Designing a minibinder against a head-tail adaptor protein

The starting design was a helical minibinder of 68 residues that lay against its target, a head-tail adaptor protein from Pseudomonadota, using its first and third helices. All structures and outcomes described here were computed, and none was measured in an experiment.

Target sequence: MTSPLAGLSRTIGSALSGIFFDAVLYRDAAAAGPNDWTPGAVTTTSYPCKALADAWSAYQIAGGMVAGSDAKVLILAASLSIEPQAGDRVTVRGETYALVSDGGSRPAVMGDPAKALWECRGRR

Starting binder sequence: DKIDNNIKLIRAFINYLTKALKAMEHDDDDDEEFKEIIKRLEQLVSKMPDEPTKKVLQKIVDALKKAA

A model of the two together, with the target as the first chain:
Amino acid sequence: MTSPLAGLSRTIGSALSGIFFDAVLYRDAAAAGPNDWTPGAVTTTSYPCKALADAWSAYQIAGGMVAGSDAKVLILAASLSIEPQAGDRVTVRGETYALVSDGGSRPAVMGDPAKALWECRGRR
Amino acid sequence: DKIDNNIKLIRAFINYLTKALKAMEHDDDDDEEFKEIIKRLEQLVSKMPDEPTKKVLQKIVDALKKAA
């Protein structure tokens, strides 16, 4: 179902696509095995997107929301065909960040009501 | 220098943009907060050093005002 804010997400994604950097999100998945005694192959899928790395605020770190070593990895939701999740890896500007949920109370990935930006905890 | 300052301004804009988007969840308490966030976003747009960036970011601010 289309969000009533879907036009806002598209506007923000279009406007920021030239400002955010080319990035790739990587996700590992295990295929189902052909039978109970044959494990499935593990594959890594690449998803191009637009991302920007930043720092979390001193307030967020001191409050235990994120770890002091965490980066804030922002992904333009309109630029990414899937929803990021803990365990994904994002490479942007030559640095690869694992999306993590440990070491702080904030989840690995949070969205907004317009689904414009994914705000992620990244750890190098 | 100029690259560092531009990056800081853009990051500040995006941080306030995120706050504005999250504020749109609340029905009754957010009008004052939302207006203050919009004011700060427009101040940041005015500080951008180049017209293409100002235009792009102003489109976002205008869309936020329209959606609210």
């Amino acid at each position: 179902m289309t969000s009533p804010l879907a036009g806002l997400s598209r506007t923000i994604g279009s406007a920021l696509s030239g400002i955010f950097f080319d990035a790739v999100l990587y996700r590992d998945a295990a295929a189902a095995g052909p039978n109970d005694w044959t494990p499935g192959a593990v594959t890594t899928t690449s998803y191009p997107c637009k991302a920007l790395a930043d720092a979390w605020s001193a307030y967020q770190i001191a409050g235990g929301m994120v770890a002091g070593s965490d980066a804030k990895v922002l992904i333009l939701a309109a630029s990414l065909s899937i929803e990021p999740q803990a365990g994904d890896r994002v490479t942007v500007r030559g640095e690869t960040y694992a999306l993590v949920s440990d070491g702080g109370s904030r989840p690995a990935v949070m969205g907004d009501p317009a689904k414009a930006l994914w705000e992620c905890r990244g750890r190098r | 220098d100029k690259i560092d300052n531009n990056i800081k301004l853009i990051r500040a804009f995006i941080n306030y943009l995120t706050k504005a988007l999250k504020a749109m969840e609340h029905d009754d308490d957010d009008d004052e907060e939302f207006k203050e966030i919009i004011k700060r976003l427009e101040q940041l747009v005015s500080k951008m050093p180049d017209e293409p960036t100002k235009k792009v970011l102003q489109k976002i601010v205008d869309a936020l005002k329209k959606a609210a």

On the binder's first helix, I10, I14, L17, L21 and M24 formed a hydrophobic stripe that met target L5, L8, I12, I19 and F20. Binder R11, N15 and K22 made polar contacts with target D54, K72 and E119, respectively. On the third helix, V56, I60, A63, L64 and A67 rested along the target's helix from L8 to L16. Each round mutated the baseline, the best binder up to that point.

Round 1 tried I7->Q/I14->V/L17->F on the first helix. I7 had grazed target R93, I14 had rested on target F20, and L17 on target I12. The predicted effect was strongly negative, and no reliable pose emerged. Shrinking one residue of the stripe while enlarging its neighbor may have spoiled the fit, but the three mutations could not be judged separately.

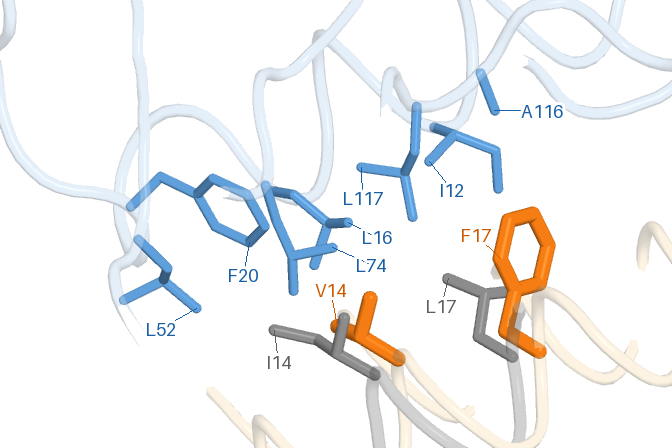
I14->V/L17->F near target I12, L16 and F20, with old side chains in gray, new ones in orange and target residues in blue. Throughout, dashed lines are the polar contacts of just the one model drawn; the text goes by what most predictions agree on, which may be fewer bonds.

Round 2 made the single mutation I7->M, at the position that only brushed target R93. Predicted affinity was higher, and the variant became the baseline. The methionine had no consistent contact with the target, so the contacts did not explain the gain.

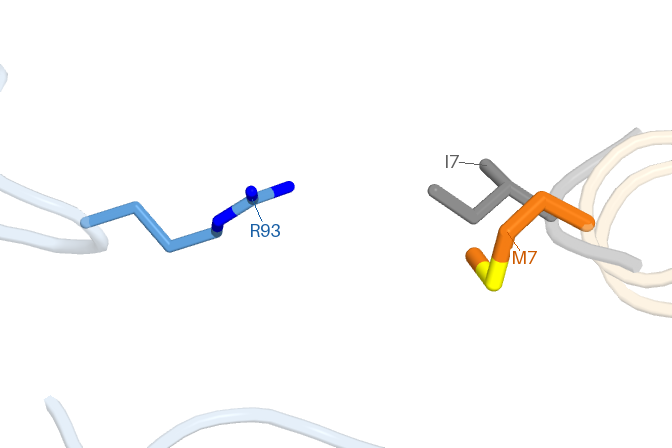
I7->M beside target R93.

Round 3 tested I60->T on the third helix, where the isoleucine lay against target I12, A15 and L16. Predicted affinity was essentially unchanged, and the baseline stood. The smaller, more polar threonine only skimmed those residues, while binder M7 reached target F21, N15 hydrogen-bonded to target D54, and L21 met target A116. These additions may have offset the looser packing.

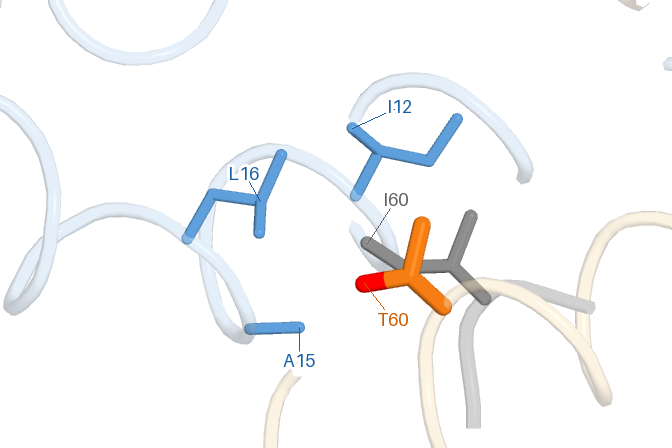
I60->T with target I12, A15 and L16.

Round 4 combined I3->F/R11->K/T18->W. I3 had no regular partner, and T18 scarcely reached target L117 and E119. R11 formed a salt bridge with target D54 but also sat near the like charge of target R93. The combination was predicted to strengthen binding and was carried forward.

F3 now lay on target R93, and W18 spread across target M110, G111, L117 and E119. K11 touched target L52 and D54 and hydrogen-bonded to the backbone of A53. Binder K22 left both its salt bridge with target E119 and its unfavorable neighbor R106, bonding instead to the target backbone at G111. The aromatic rings plausibly covered surface that the smaller residues had left open, although relief of charge repulsion could also have contributed.

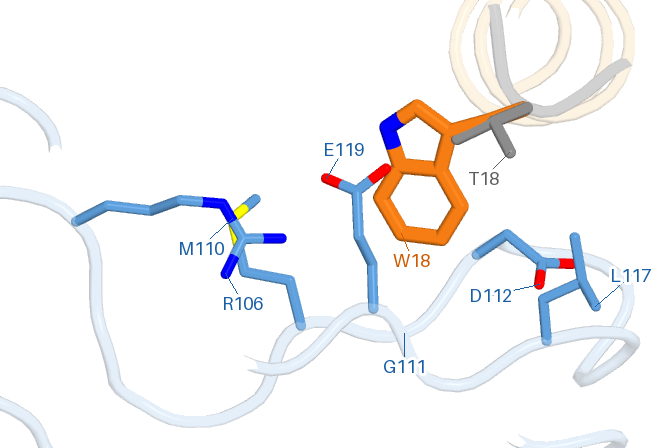
T18->W among target M110, G111, L117 and E119.

Round 5 introduced K11->P/L21->Q/L64->E. K11 had contacted target L52, A53 and D54, L21 had sat among target L8, I12 and D112, and L64 had touched target L8. The variant was predicted to bind far more weakly and was discarded. It had no dependable pose from which to read contacts. Proline disrupts helices, and glutamine and glutamate suit hydrophobic surfaces poorly, so any of the three could have been responsible.

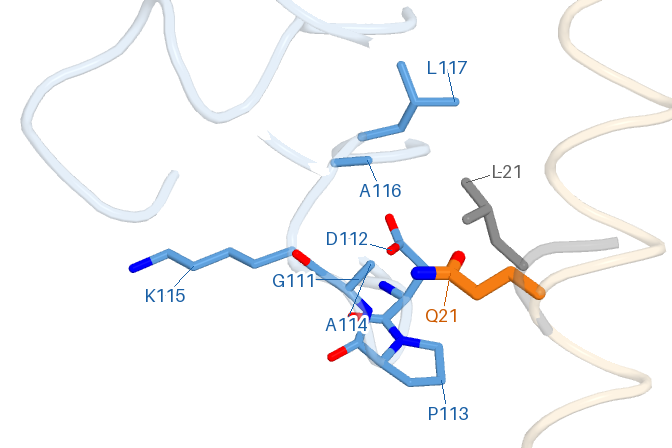
L21->Q, overlaid on the earlier design's pose, near target D112, P113 and A114.

Round 6 applied K19->L/K22->E/E25->A toward the end of the first helix. K19 had no lasting target contact, K22 engaged target G111 and D112, and E25 leaned on target P113. The predicted effect was positive, making this the new baseline.

E22 and A25 both touched target P113, while L19 remained off the interface. Binder K11 gained a salt bridge with target D54, L21 reached target A114, and M7 moved from target F21 to L52. The helix may have settled better against the target loop around P113, helped by the helix-forming tendency of alanine, but no single mutation could be credited.

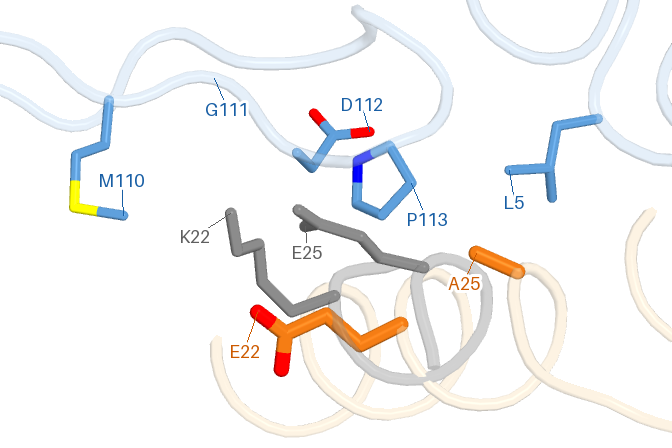
K22->E/E25->A beside target G111, D112 and P113.

Round 7 examined M24->I, where the methionine contacted target L5 and L8. Predicted binding hardly moved, and M24 was retained. The isoleucine touched target P4 and L5 instead, suggesting that this end of the interface could accommodate either hydrophobic shape.

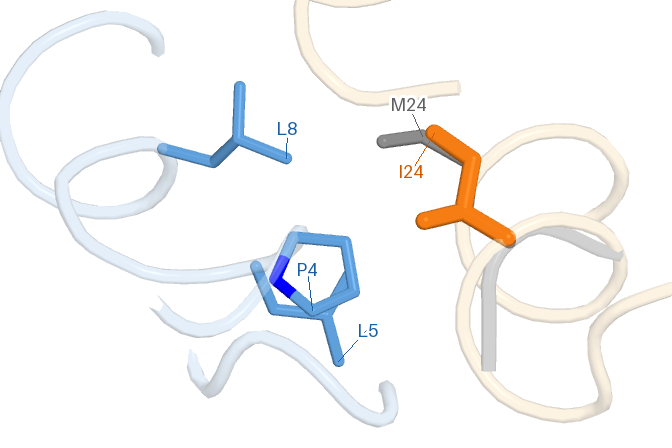
M24->I with target P4, L5 and L8.

Round 8 made K59->R on the third helix, replacing a lysine with no stable target contact. The predicted effect was neutral, so the baseline remained. The arginine did reach target A15, but a small contact at the rim apparently added little.

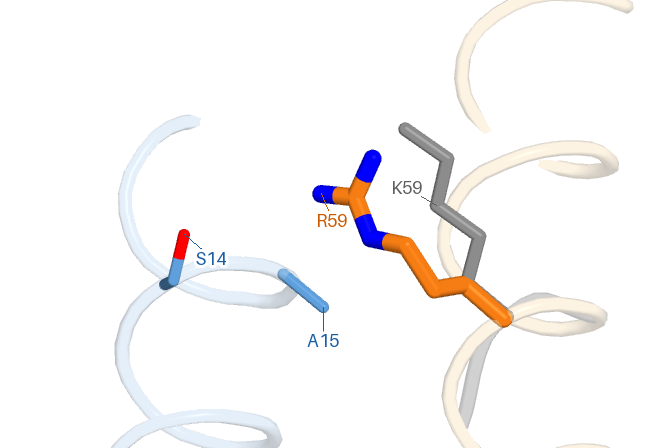
K59->R near target S14 and A15.

Round 9 brought in three aromatic residues with L17->W/E22->Y/A25->F. L17 had rested on target I12, and both E22 and A25 on target P113. Predicted affinity was much lower, and the mutations were dropped.

W17 touched target L8, I12 and A114 and hydrogen-bonded to D112, F25 met target L5 and P113, and Y22 found no steady partner. The whole binder shifted, separating F3 from target R93, L21 from target I12, and M24 from target L5. The added bulk probably displaced the helix, making new contacts at the expense of established ones.

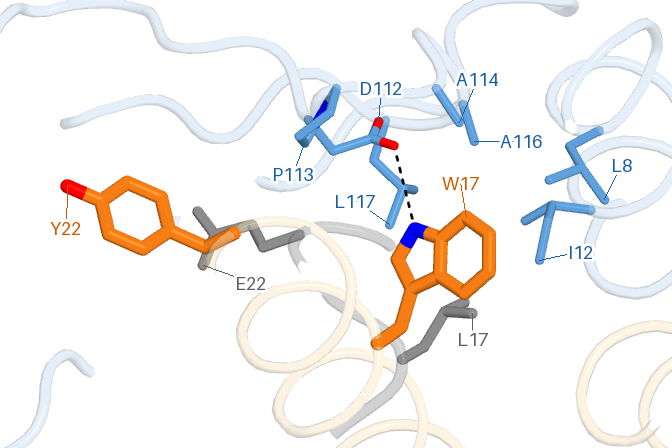
L17->W/E22->Y near target L8, I12, D112 and P113.

Round 10 tried N6->Q/M48->I/K59->R, in the first helix, a loop and the third helix. None of the original residues contacted the target consistently. Predicted affinity stayed about level, and nothing was adopted. Q6 and I48 remained clear of the target, and R59 only grazed target T11, S14 and A15, as might be expected of peripheral positions.

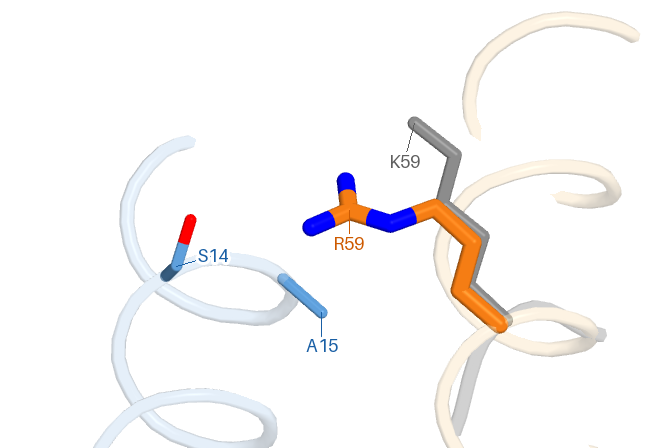
K59->R alongside target S14 and A15.

Round 11 isolated N6->Q, at a position without a target partner. No appreciable change in binding was predicted, and N6 stayed. Glutamine also made no contact, so lengthening the amide seemed to offer nothing.

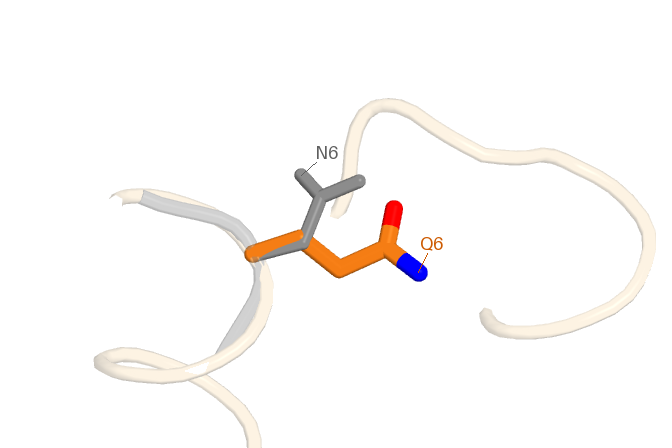
N6->Q, with no target residue close enough to be drawn.

Round 12 tested I10->Y/A25->F/T53->L. I10 had lain on target I19, which T53 only just reached, and A25 had touched target P113. This set was predicted to weaken binding sharply and was not kept.

Y10 and L53 both pressed on target I19, and F25 touched target M1 and P113. Meanwhile, binder F3, M7 and I14 lost their contacts with target R93, L52 and L74, respectively. Crowding around target I19 or P113 may have levered the first helix away from those partners.

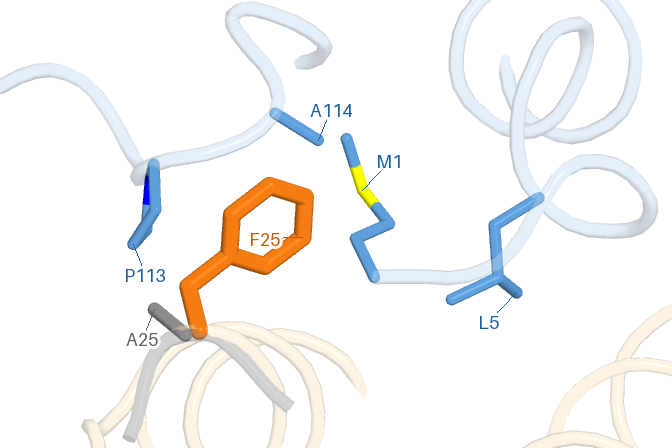
A25->F near target M1, L5 and P113.

Round 13 combined L17->I/E22->R/M24->I. The original residues had contacted target I12, target P113, and target L5 and L8, respectively. The variant was predicted to bind more weakly, leaving the baseline in place.

I17 barely reached target I12 and L16, R22 still touched target P113, and I24 again met target P4 and L5. Since M24->I alone had been neutral, the likelier causes were looser packing at position 17 or the charge reversal at 22.

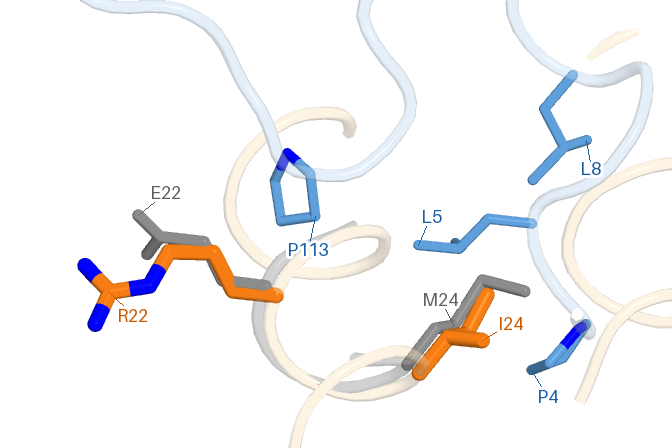
E22->R/M24->I with target P4, L5, L8 and P113.

Round 14 introduced I10->L/N15->D/V56->Q. I10 had touched target I19, N15 had hydrogen-bonded to target K72, and V56 had rested on target A15 and I19. Predicted affinity was about the same, and the baseline held.

L10 contacted target I19 and L52, and Q56 kept the valine's partners. D15 formed a salt bridge with target K72 but also approached the negatively charged target D54, so attraction and repulsion may have cancelled.

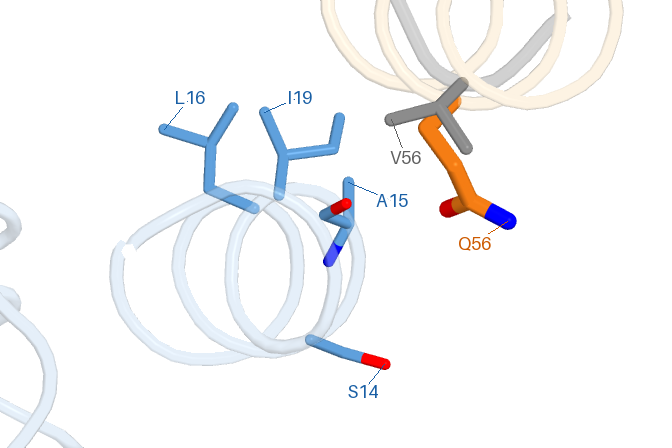
V56->Q beside target A15, L16 and I19.

Round 15 made F3->G/L21->V/A25->L. F3 had covered target F21 and R93, L21 had contacted target I12, D112 and A114, and A25 had sat against target P113. The predicted effect was large and negative, and the variant was set aside.

G3 lost the ring's contacts, V21 reached only target P113 and A114, and L25 touched target L5 and P113. Binder M24 also parted from target L5. Lost hydrophobic packing, a floppier helix at the glycine, or crowding at position 25 could each have contributed.

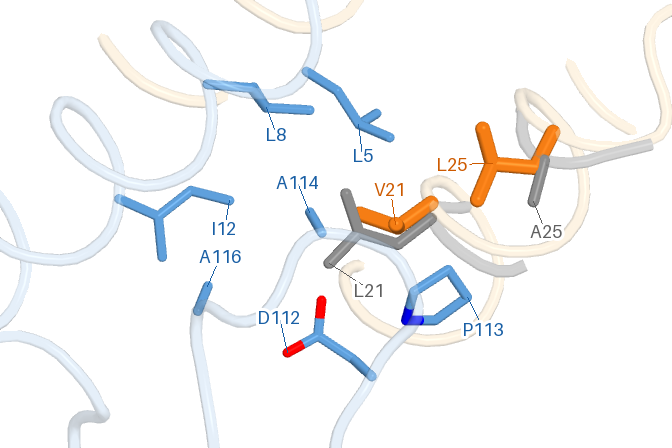
L21->V/A25->L near target L5, I12, P113 and A114.

Round 16 tried P52->N on the third helix, where the proline had no persistent target contact. The predicted effect was negligible, and P52 was retained. Asparagine likewise stayed off the target. Binder V56 and A67 lost contact with target I19 and L8, apparently at little cost.

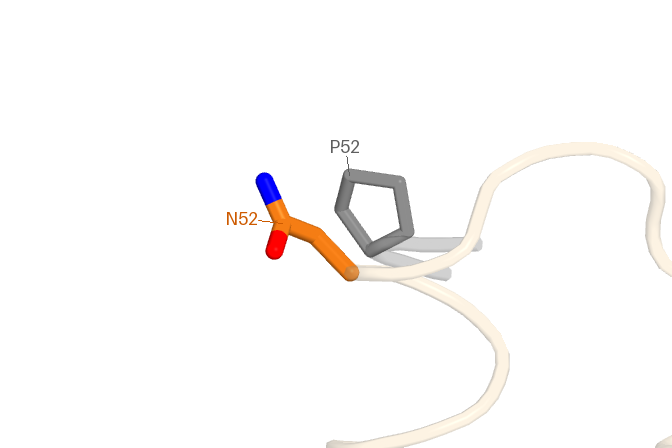
P52->N, with no target residue near enough to be shown.

The best design overall was the one from round 6, carrying I3->F/I7->M/R11->K/T18->W/K19->L/K22->E/E25->A. It was predicted to bind far more tightly than the starting design, with a confidently modelled interface.

Final binder sequence: DKFDNNMKLIKAFINYLWLALEAMAHDDDDDEEFKEIIKRLEQLVSKMPDEPTKKVLQKIVDALKKAA

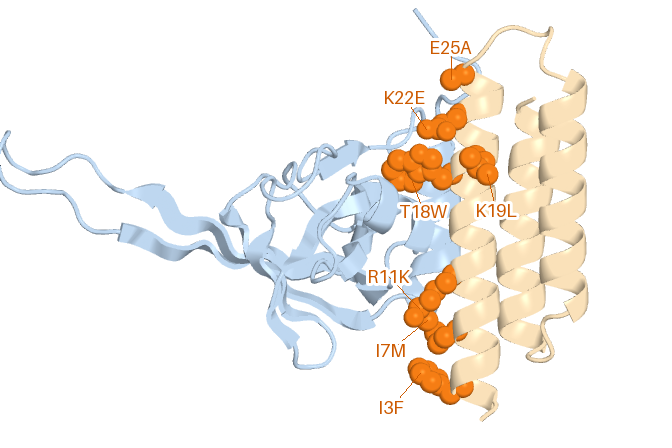
The final complex, with the target in pale blue, the binder in pale orange and side chains that differ from the start as orange spheres.

The predictions favored a binder whose first helix carried most of the interface. Its hydrophobic stripe used medium-sized side chains: isoleucine or leucine at 10 against target I19, I14 against target F20 and L74, L17 and L21 against target I12, and methionine or isoleucine at 24 against target L5. Methionine was preferred at 7, beside target L52. Aromatic residues were favored where there was room, with F3 on target F21 and R93 and W18 across target G111, D112, L117 and E119, although these arrived together. Polar contacts came from K11 to target A53 and D54 and from N15 to target K72, while E22 and a small A25 bordered target P113. The third helix covered target L8, I12, A15, L16 and I19 and was more forgiving, tolerating polar residues at 56 and 60.

The predictions argued against proline or glycine in the first helix, smaller or polar residues at 14 and 21, aromatics at 10 and 17, and large hydrophobic residues at 25. Each warning came from combined mutations and so remained tentative for any one position. Mutations at the peripheral positions 6, 48, 52 and 59 brought no predicted benefit.